# Fitting a nanobody to a DUF669 protein

The target is a DUF669 domain-containing protein from a marine sediment metagenome.

Target sequence: MPKISVNLNSVEDVSKPIPAGQYLSRILKAEKATGSESGKEYIHWEVEIIEGEFKPKHLFFNTSLQPKALWNVKKLLEVAKVVINKDGSFNTEDAIGAEFTAVVGQREYEGKVSNEVTDYLGA

Starting nanobody: QVQLQESGGGLVEAGGSLRLSCLGSGLTRRIFAVGWFRQAPGKEREFVASIRLVTGSTNYADSVKGRFTISRDNAKNTVYLQMSSLKPEDTAVYYCAGLDYDANEVWGQGTQVTVSS

In silico complex, binder last:
Amino acid sequence: MPKISVNLNSVEDVSKPIPAGQYLSRILKAEKATGSESGKEYIHWEVEIIEGEFKPKHLFFNTSLQPKALWNVKKLLEVAKVVINKDGSFNTEDAIGAEFTAVVGQREYEGKVSNEVTDYLGA
Amino acid sequence: QVQLQESGGGLVEAGGSLRLSCLGSGLTRRIFAVGWFRQAPGKEREFVASIRLVTGSTNYADSVKGRFTISRDNAKNTVYLQMSSLKPEDTAVYYCAGLDYDANEVWGQGTQVTVSS
């Protein structure tokens, strides 16, 4: 039975949650999606931590596009300084590379701890 | 599944105050932010104020800044809207809405606020 001689202890655990805290982040991806059961539109965000001990950890979160949830995505766009067009729309491509501070928590659900993005602050 | 219930509405004279409550069992486990909205007769529903449940960070519509205060008590699963210096144009049905981590919205049924001149 072959032993594979490498050092996995020097490799970051990809599933390990990071501590609750505030992390300067950069937007890597913003994709509009539709909930398979709800039919509701939202944006799925992928961001990376860009400084400190946990760089370059990726974080994922969603923002609903329902009219009564737009105040939440608007906060993200404003603190990240993403252009909002005159008609109130925005282009997801304009968000790529934008920086903001992600407020990250840990949430336990059914015995598993994961990170959640709970708020957005200016860089 | 969280269900939200508003309370605290009623009739009040101009210049008066009311405190609205938004109660939801399990609010902090599933909901990261709560907003208050209002709808006057013949008008579209409009944003009033919001709060982030972890940080306590708030945001207000310009029409209510300095008069309304949103707050939360996470131990009681409750978000409050303290309304002061009320005007007849504040007359509306007030709704709370929670945003969950799966990009869903949870609504209450609303509470009537009537401000008499």

The structures and effects described here are computed predictions, judged at the interface, and none has been measured. Residues are numbered sequentially along each chain, without an antibody numbering scheme.

The starting design sits against a target helix carrying W71, N72 and K75. The binder's A33, F37, F47, S50 and L99 surround the tryptophan. CDR2 reaches T118 and D119 on a target strand, while CDR3 stretches from the target's K68 and S64 across to its R107. Each step is compared with the baseline, the best design so far.

## The CDR3 and CDR2 contacts

Step 1 is D102→Y/N104→L/E105→D. The binder's D102 has no lasting contact, and N104 grazes the target's K40. E105 forms a salt bridge with K40, hydrogen-bonds to S64 and rests against Q66 and A69. Predicted binding is improved, and this becomes the baseline. Y102 hydrogen-bonds to the target's R107, L104 brushes S38, and D105 gives up the salt bridge but keeps S64 and meets K68. The backbone of the binder's Y101 also bonds to the target's N62. CDR3 seems better seated, though no single swap can take the credit.

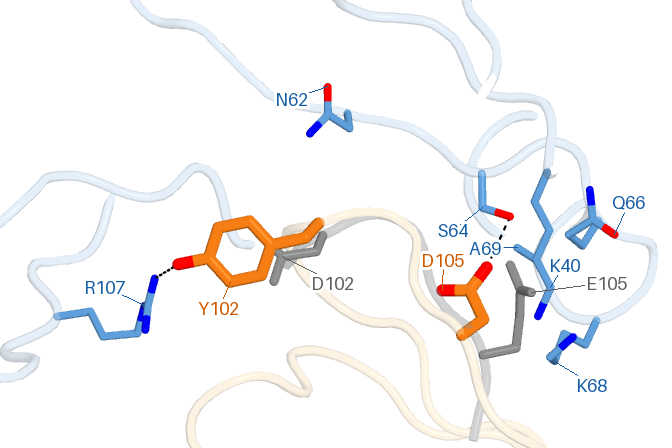
E105→D and D102→Y near the target's K40, S64, K68 and R107, with old side chains gray, new ones orange and target residues blue. Each close-up shows one of several predicted models, with close polar atoms joined by dashes; the text follows the consensus of the predictions, so the two can differ.

Step 2 makes R52→H/T55→S in CDR2. R52 lies against the target's W71, hydrogen-bonds to N72 and pairs with D119, but also sits near the positive K75. T55 hydrogen-bonds to D119. The variant is predicted to bind more tightly, and both swaps carry forward. H52 touches W71 and K75 and bonds to N72 and D119, which also takes hydrogen bonds from the binder's S55 and S57. Easing the repulsion with K75 while keeping D119 satisfied may explain the gain.

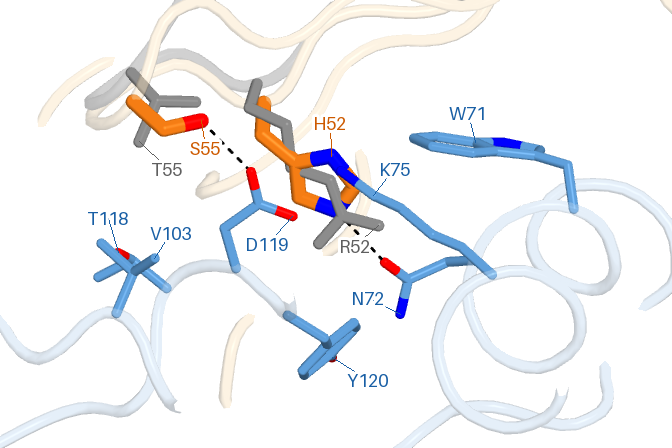
R52→H and T55→S beside the target's W71, N72, K75 and D119.

Step 3 tries S55→H/L99→V/Y102→H. S55 bonds to the target's D119, L99 nestles against A69, W71 and N72, and Y102 bonds to R107. Predicted binding is sharply reduced, and the model cannot place the binder reliably. A shorter side chain at 99 could leave a gap against the helix, but any of the swaps may be responsible.

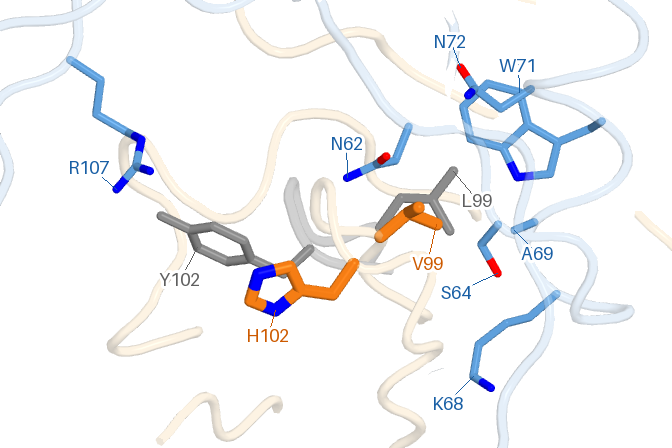
L99→V and Y102→H laid onto the baseline pose, near the target's A69, W71, N72 and R107.

## Around the target's helix

Step 4 is G35→S/V106→Y. The binder's G35 only skims the target's W71, and V106 skims K68. This design is predicted to bind far more weakly. Neither new side chain finds a stable partner, the pose shifts, and the binder's F37 leaves W71. The added bulk may disturb how the nanobody settles on the helix.

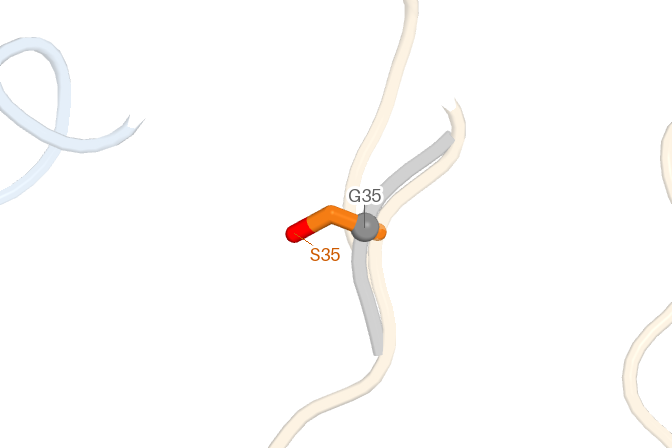
G35→S, with the old binder laid onto the new pose.

Step 5 is H52→Y alone. The histidine touches the target's W71 and K75 and hydrogen-bonds to N72 and D119. Predicted binding improves, making Y52 part of the baseline. Tyrosine loses the bond to D119 but keeps the one to N72, and lies against all of these residues. Its larger ring probably fills the space between helix and strand more fully while still offering a polar group.

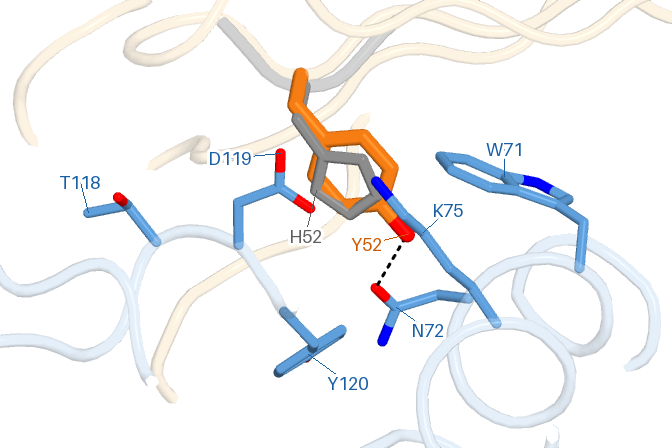
H52→Y among the target's W71, N72, K75 and D119.

Step 6, F32→L, changes a CDR1 residue that rests on the target's N72. Predicted binding drops steeply. Leucine leaves N72 and only brushes E116, V117 and T118, and a new salt bridge from the binder's R30 to the target's E116 does not compensate. A flat ring appears to cover this spot better than a branched chain.

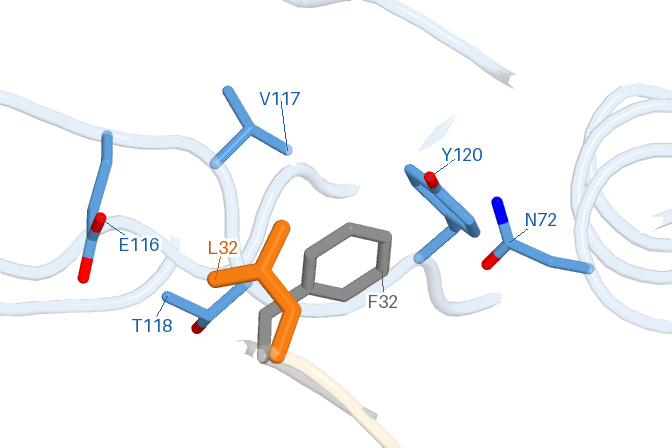
F32→L near the target's N72, E116, V117 and T118.

Step 7 combines R29→F/Y52→R/A103→K. The backbone of R29 bonds to the target's R107, Y52 spans the helix and D119, and A103 tucks against Y42 and S64. The result is predicted to bind much more weakly, with no trustworthy pose. Arginine could revive the repulsion with K75, and lysine may not fit where alanine sat, but the effects cannot be separated.

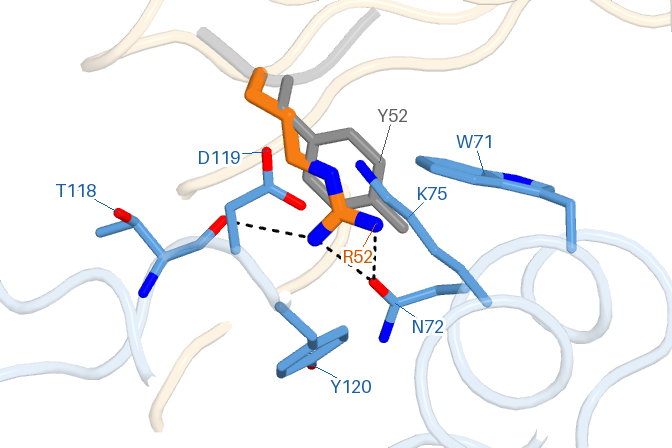
Y52→R beside the target's N72, K75 and D119.

Step 8 is D105→S, at an aspartate that hydrogen-bonds to the target's S64 and touches K68. Predicted binding is reduced. Serine stays against K68 and adds a backbone hydrogen bond there, but the S64 bond goes, as does the link from the binder's Y101 to N62. The carboxylate likely helps hold CDR3 in position.

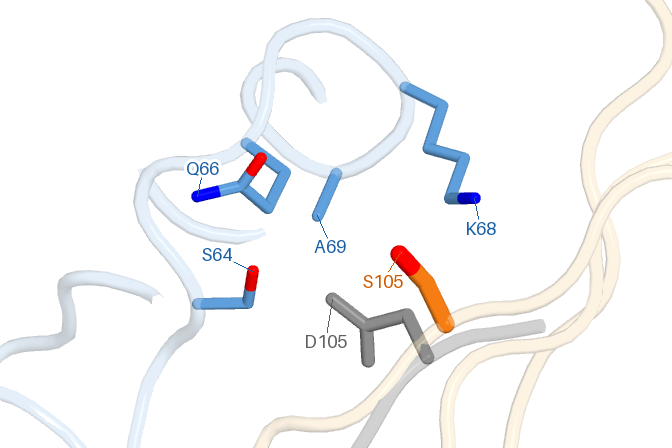
D105→S near the target's S64 and K68.

Step 9 returns to the ring on the target's N72 with F32→S. The variant is predicted to bind far more weakly. Serine makes no lasting contact, and the binder's Y101 and Y102 lose their bonds to the target's N62 and R107. This suggests that F32 also supports the neighboring CDR3.

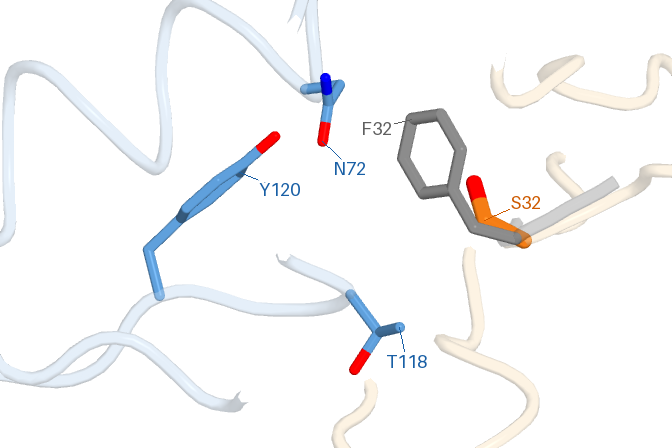
F32→S with the target's N72, T118 and Y120.

Step 10 makes F32→W/Y102→R/V106→L, where the old residues respectively cover the target's N72, bond to R107 and graze K68. Predicted binding is reduced. W32 keeps N72 and adds T118, and L106 still grazes K68, but R102 finds no partner. The binder's Y101 loses N62 and T118, and A103 loses Y42. Placing arginine near the target's R107 may unsettle the loop, so tryptophan cannot be judged on its own.

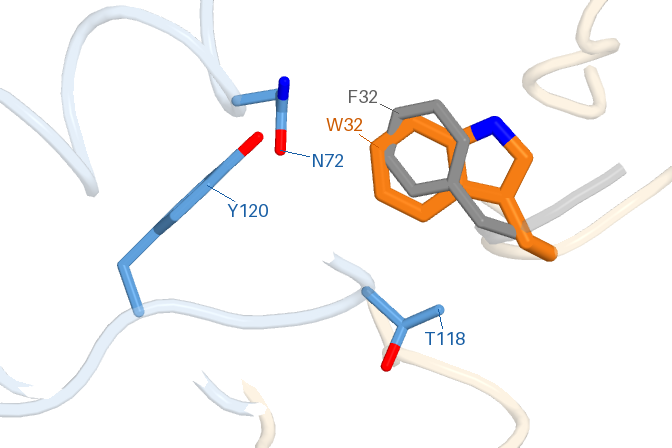
F32→W against the target's N72 and T118.

Step 11 is S57→G/L99→K. S57 hydrogen-bonds to the target's D119, and L99 sits against A69, W71 and N72. Predicted binding falls a long way, and no reliable arrangement emerges. Glycine has no hydroxyl to offer, and lysine would bring charge into a largely nonpolar contact. Either could be costly.

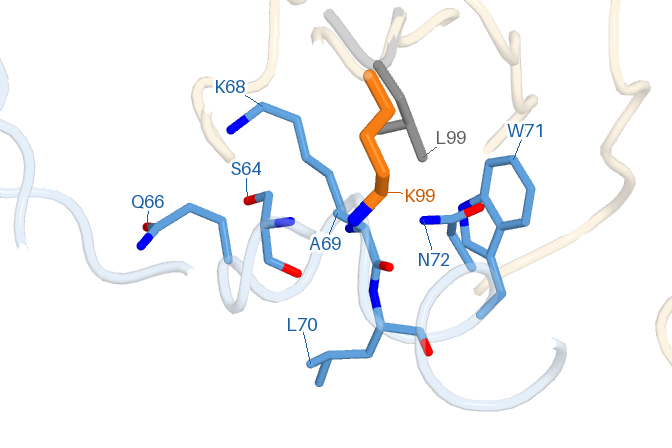
L99→K laid onto the baseline pose, near the target's K68, A69, W71 and N72.

Step 12 tries Y52→Q/Y101→R/Y102→S. Y52 lies between the target's helix and D119, Y101 covers R107, E116 and T118, and Y102 bonds to R107. The design is predicted to bind much more weakly, and its placement is uncertain. Removing these rings together plausibly strips away too much contact surface.

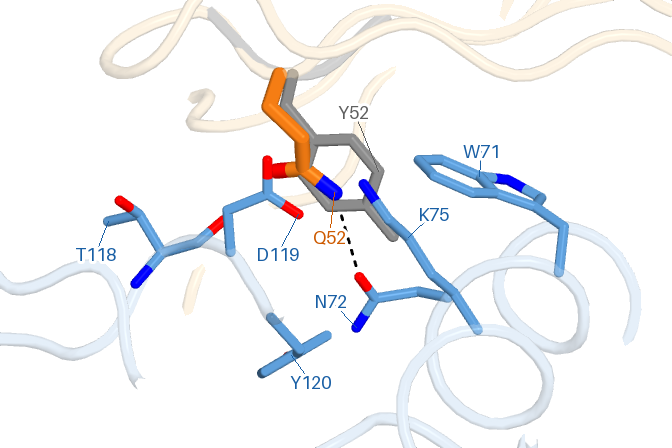
Y52→Q near the target's W71, N72, K75 and D119.

Step 13, A33→L, enlarges a residue touching the target's W71. Predicted binding is greatly reduced. Leucine reaches both W71 and N72, but the binder's Y52 stops resting against them and F37 loses K68. A new salt bridge from the binder's D105 to K40 comes with R45 moving near the like-charged K68. The larger side chain seems to crowd out better contacts.

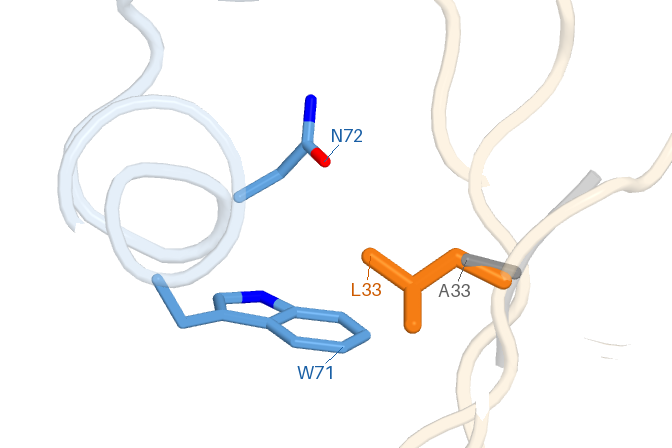
A33→L against the target's W71 and N72.

Step 14 is Y52→F, removing the hydroxyl from a residue that hydrogen-bonds to the target's N72 and touches W71, K75 and D119. The variant is predicted to bind more weakly. Phenylalanine keeps the packing and even reaches the target's Y120, but the hydrogen bond is gone. That points to a real contribution from the hydroxyl.

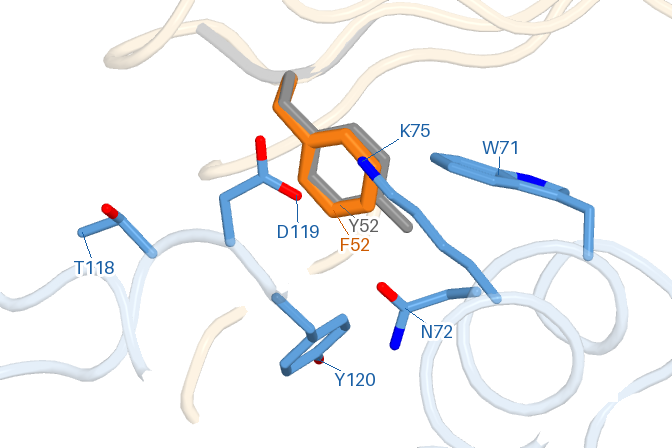
Y52→F among the target's W71, N72, K75, D119 and Y120.

## Across the helix and strands

Step 15 pairs S50→K/Y102→F. S50 adjoins the target's W71, and Y102 hydrogen-bonds to R107. Predicted binding is heavily reduced. K50 still touches W71, and F102 leans on R107 without the bond. These modest contact changes do not fully explain the drop, though burying a lysine beside the tryptophan may contribute.

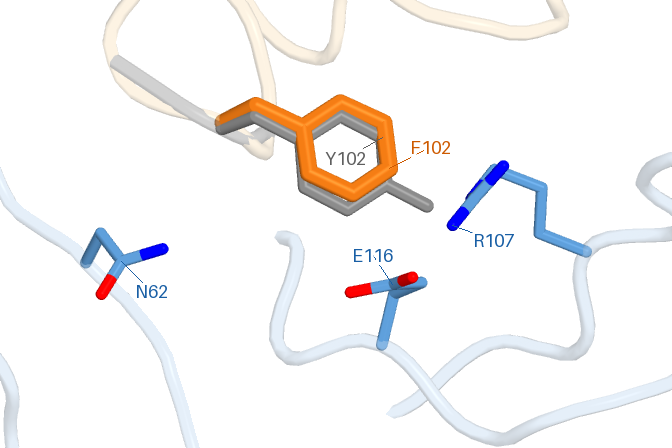
Y102→F near the target's N62, R107 and E116.

Step 16 is G35→Y/Y52→I/Y101→W. G35 skims the target's W71, Y52 bonds to N72, and Y101 covers R107, E116 and T118 while its backbone bonds to N62. This combination is predicted to bind far more weakly, without a dependable pose. Tyrosine may be too large for position 35, and isoleucine lacks both the ring and the hydroxyl of Y52.

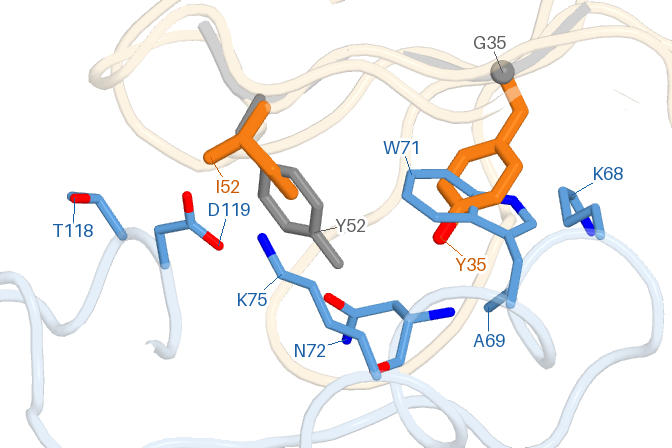
Y52→I and G35→Y laid onto the baseline pose, around the target's W71, N72 and D119.

Step 17 makes G35→K/Y52→V/D105→E, changing the glycine by the target's W71, the tyrosine bonded to N72 and the aspartate bonded to S64. Predicted binding is again much reduced, and the model settles on no clear complex. Every variant that enlarges G35 has fared badly, which hints at limited room, though other swaps always came along.

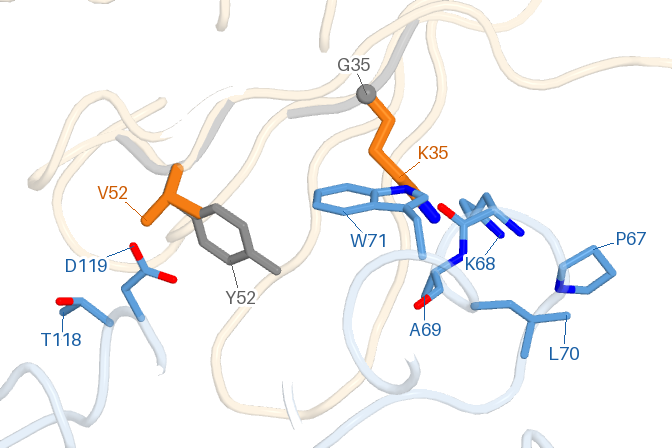
Y52→V and G35→K laid onto the baseline pose, near the target's K68, W71 and D119.

Step 18 is S55→N/L99→N/Y101→I. S55 bonds to the target's D119, L99 rests on A69, W71 and N72, and Y101 spans R107, E116 and T118. The design is predicted to bind more weakly. N55 preserves the D119 bond, and N99 trades some packing for hydrogen bonds to W71 and the K68 backbone. I101 keeps N62 and R107 but loses E116 and T118, and the binder's F37 leaves W71. The new bonds apparently do not repay the lost packing.

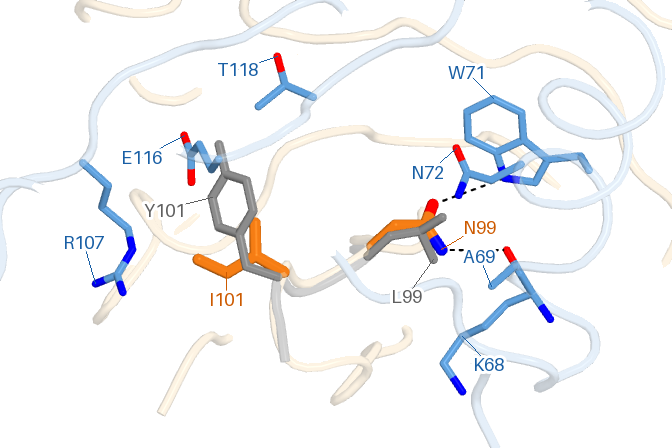
Y101→I and L99→N with the target's K68, W71, R107, E116 and T118.

Step 19, V54→L, lengthens a CDR2 side chain resting on the target's T118. Predicted binding is essentially unchanged, and the baseline keeps valine. Leucine makes the same contact, so its extra carbon seems to add little.

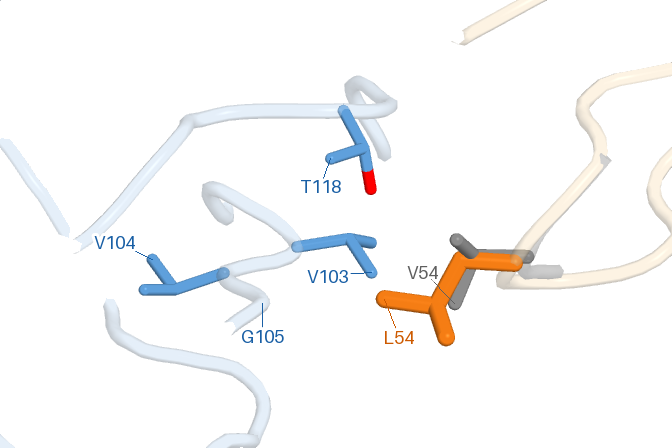
V54→L beside the target's T118.

## What this target wants

The best design is the one from step 5, carrying R52→Y/T55→S/D102→Y/N104→L/E105→D relative to the start. It is predicted to bind far more tightly than the starting nanobody, and its interface is modelled with confidence.

Final sequence: QVQLQESGGGLVEAGGSLRLSCLGSGLTRRIFAVGWFRQAPGKEREFVASIYLVSGSTNYADSVKGRFTISRDNAKNTVYLQMSSLKPEDTAVYYCAGLDYYALDVWGQGTQVTVSS

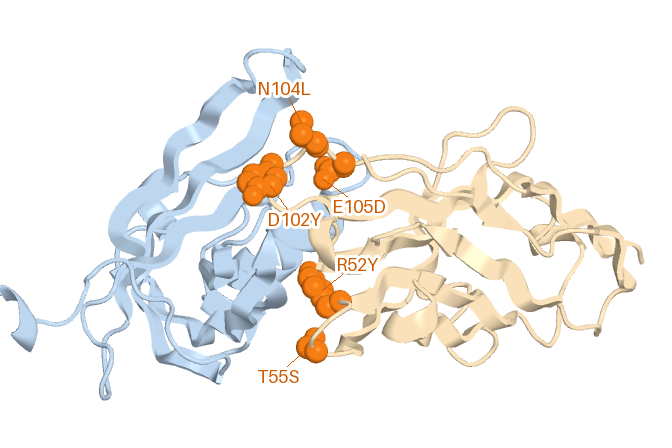
The final complex, with the target pale blue, the binder pale orange and side chains that differ from the start as orange spheres.

The predictions favor a close, uncharged fit around the target's W71, built from the binder's F37, F47 and L99 with small residues at 33, 35 and 50. At the target's N72 they favor aromatic rings: phenylalanine at binder position 32, and tyrosine at 52 for both its packing and its hydrogen bond. Single swaps give the clearest support at 32, 33, 52 and 105.

Polar contacts secure the edges. The binder's S55 and S57 meet the target's D119, D105 meets S64, and Y101 and Y102 cover the area around the target's R107, with Y102 bonding to it. Position 54 accepts valine or leucine.

The predictions argue against extra bulk beside W71, against losing the rings at 32, 52 and 101, and against serine in place of D105. They also disfavor new positive charges on a surface that already presents K68, K75 and R107, although that lesson rests on combined swaps.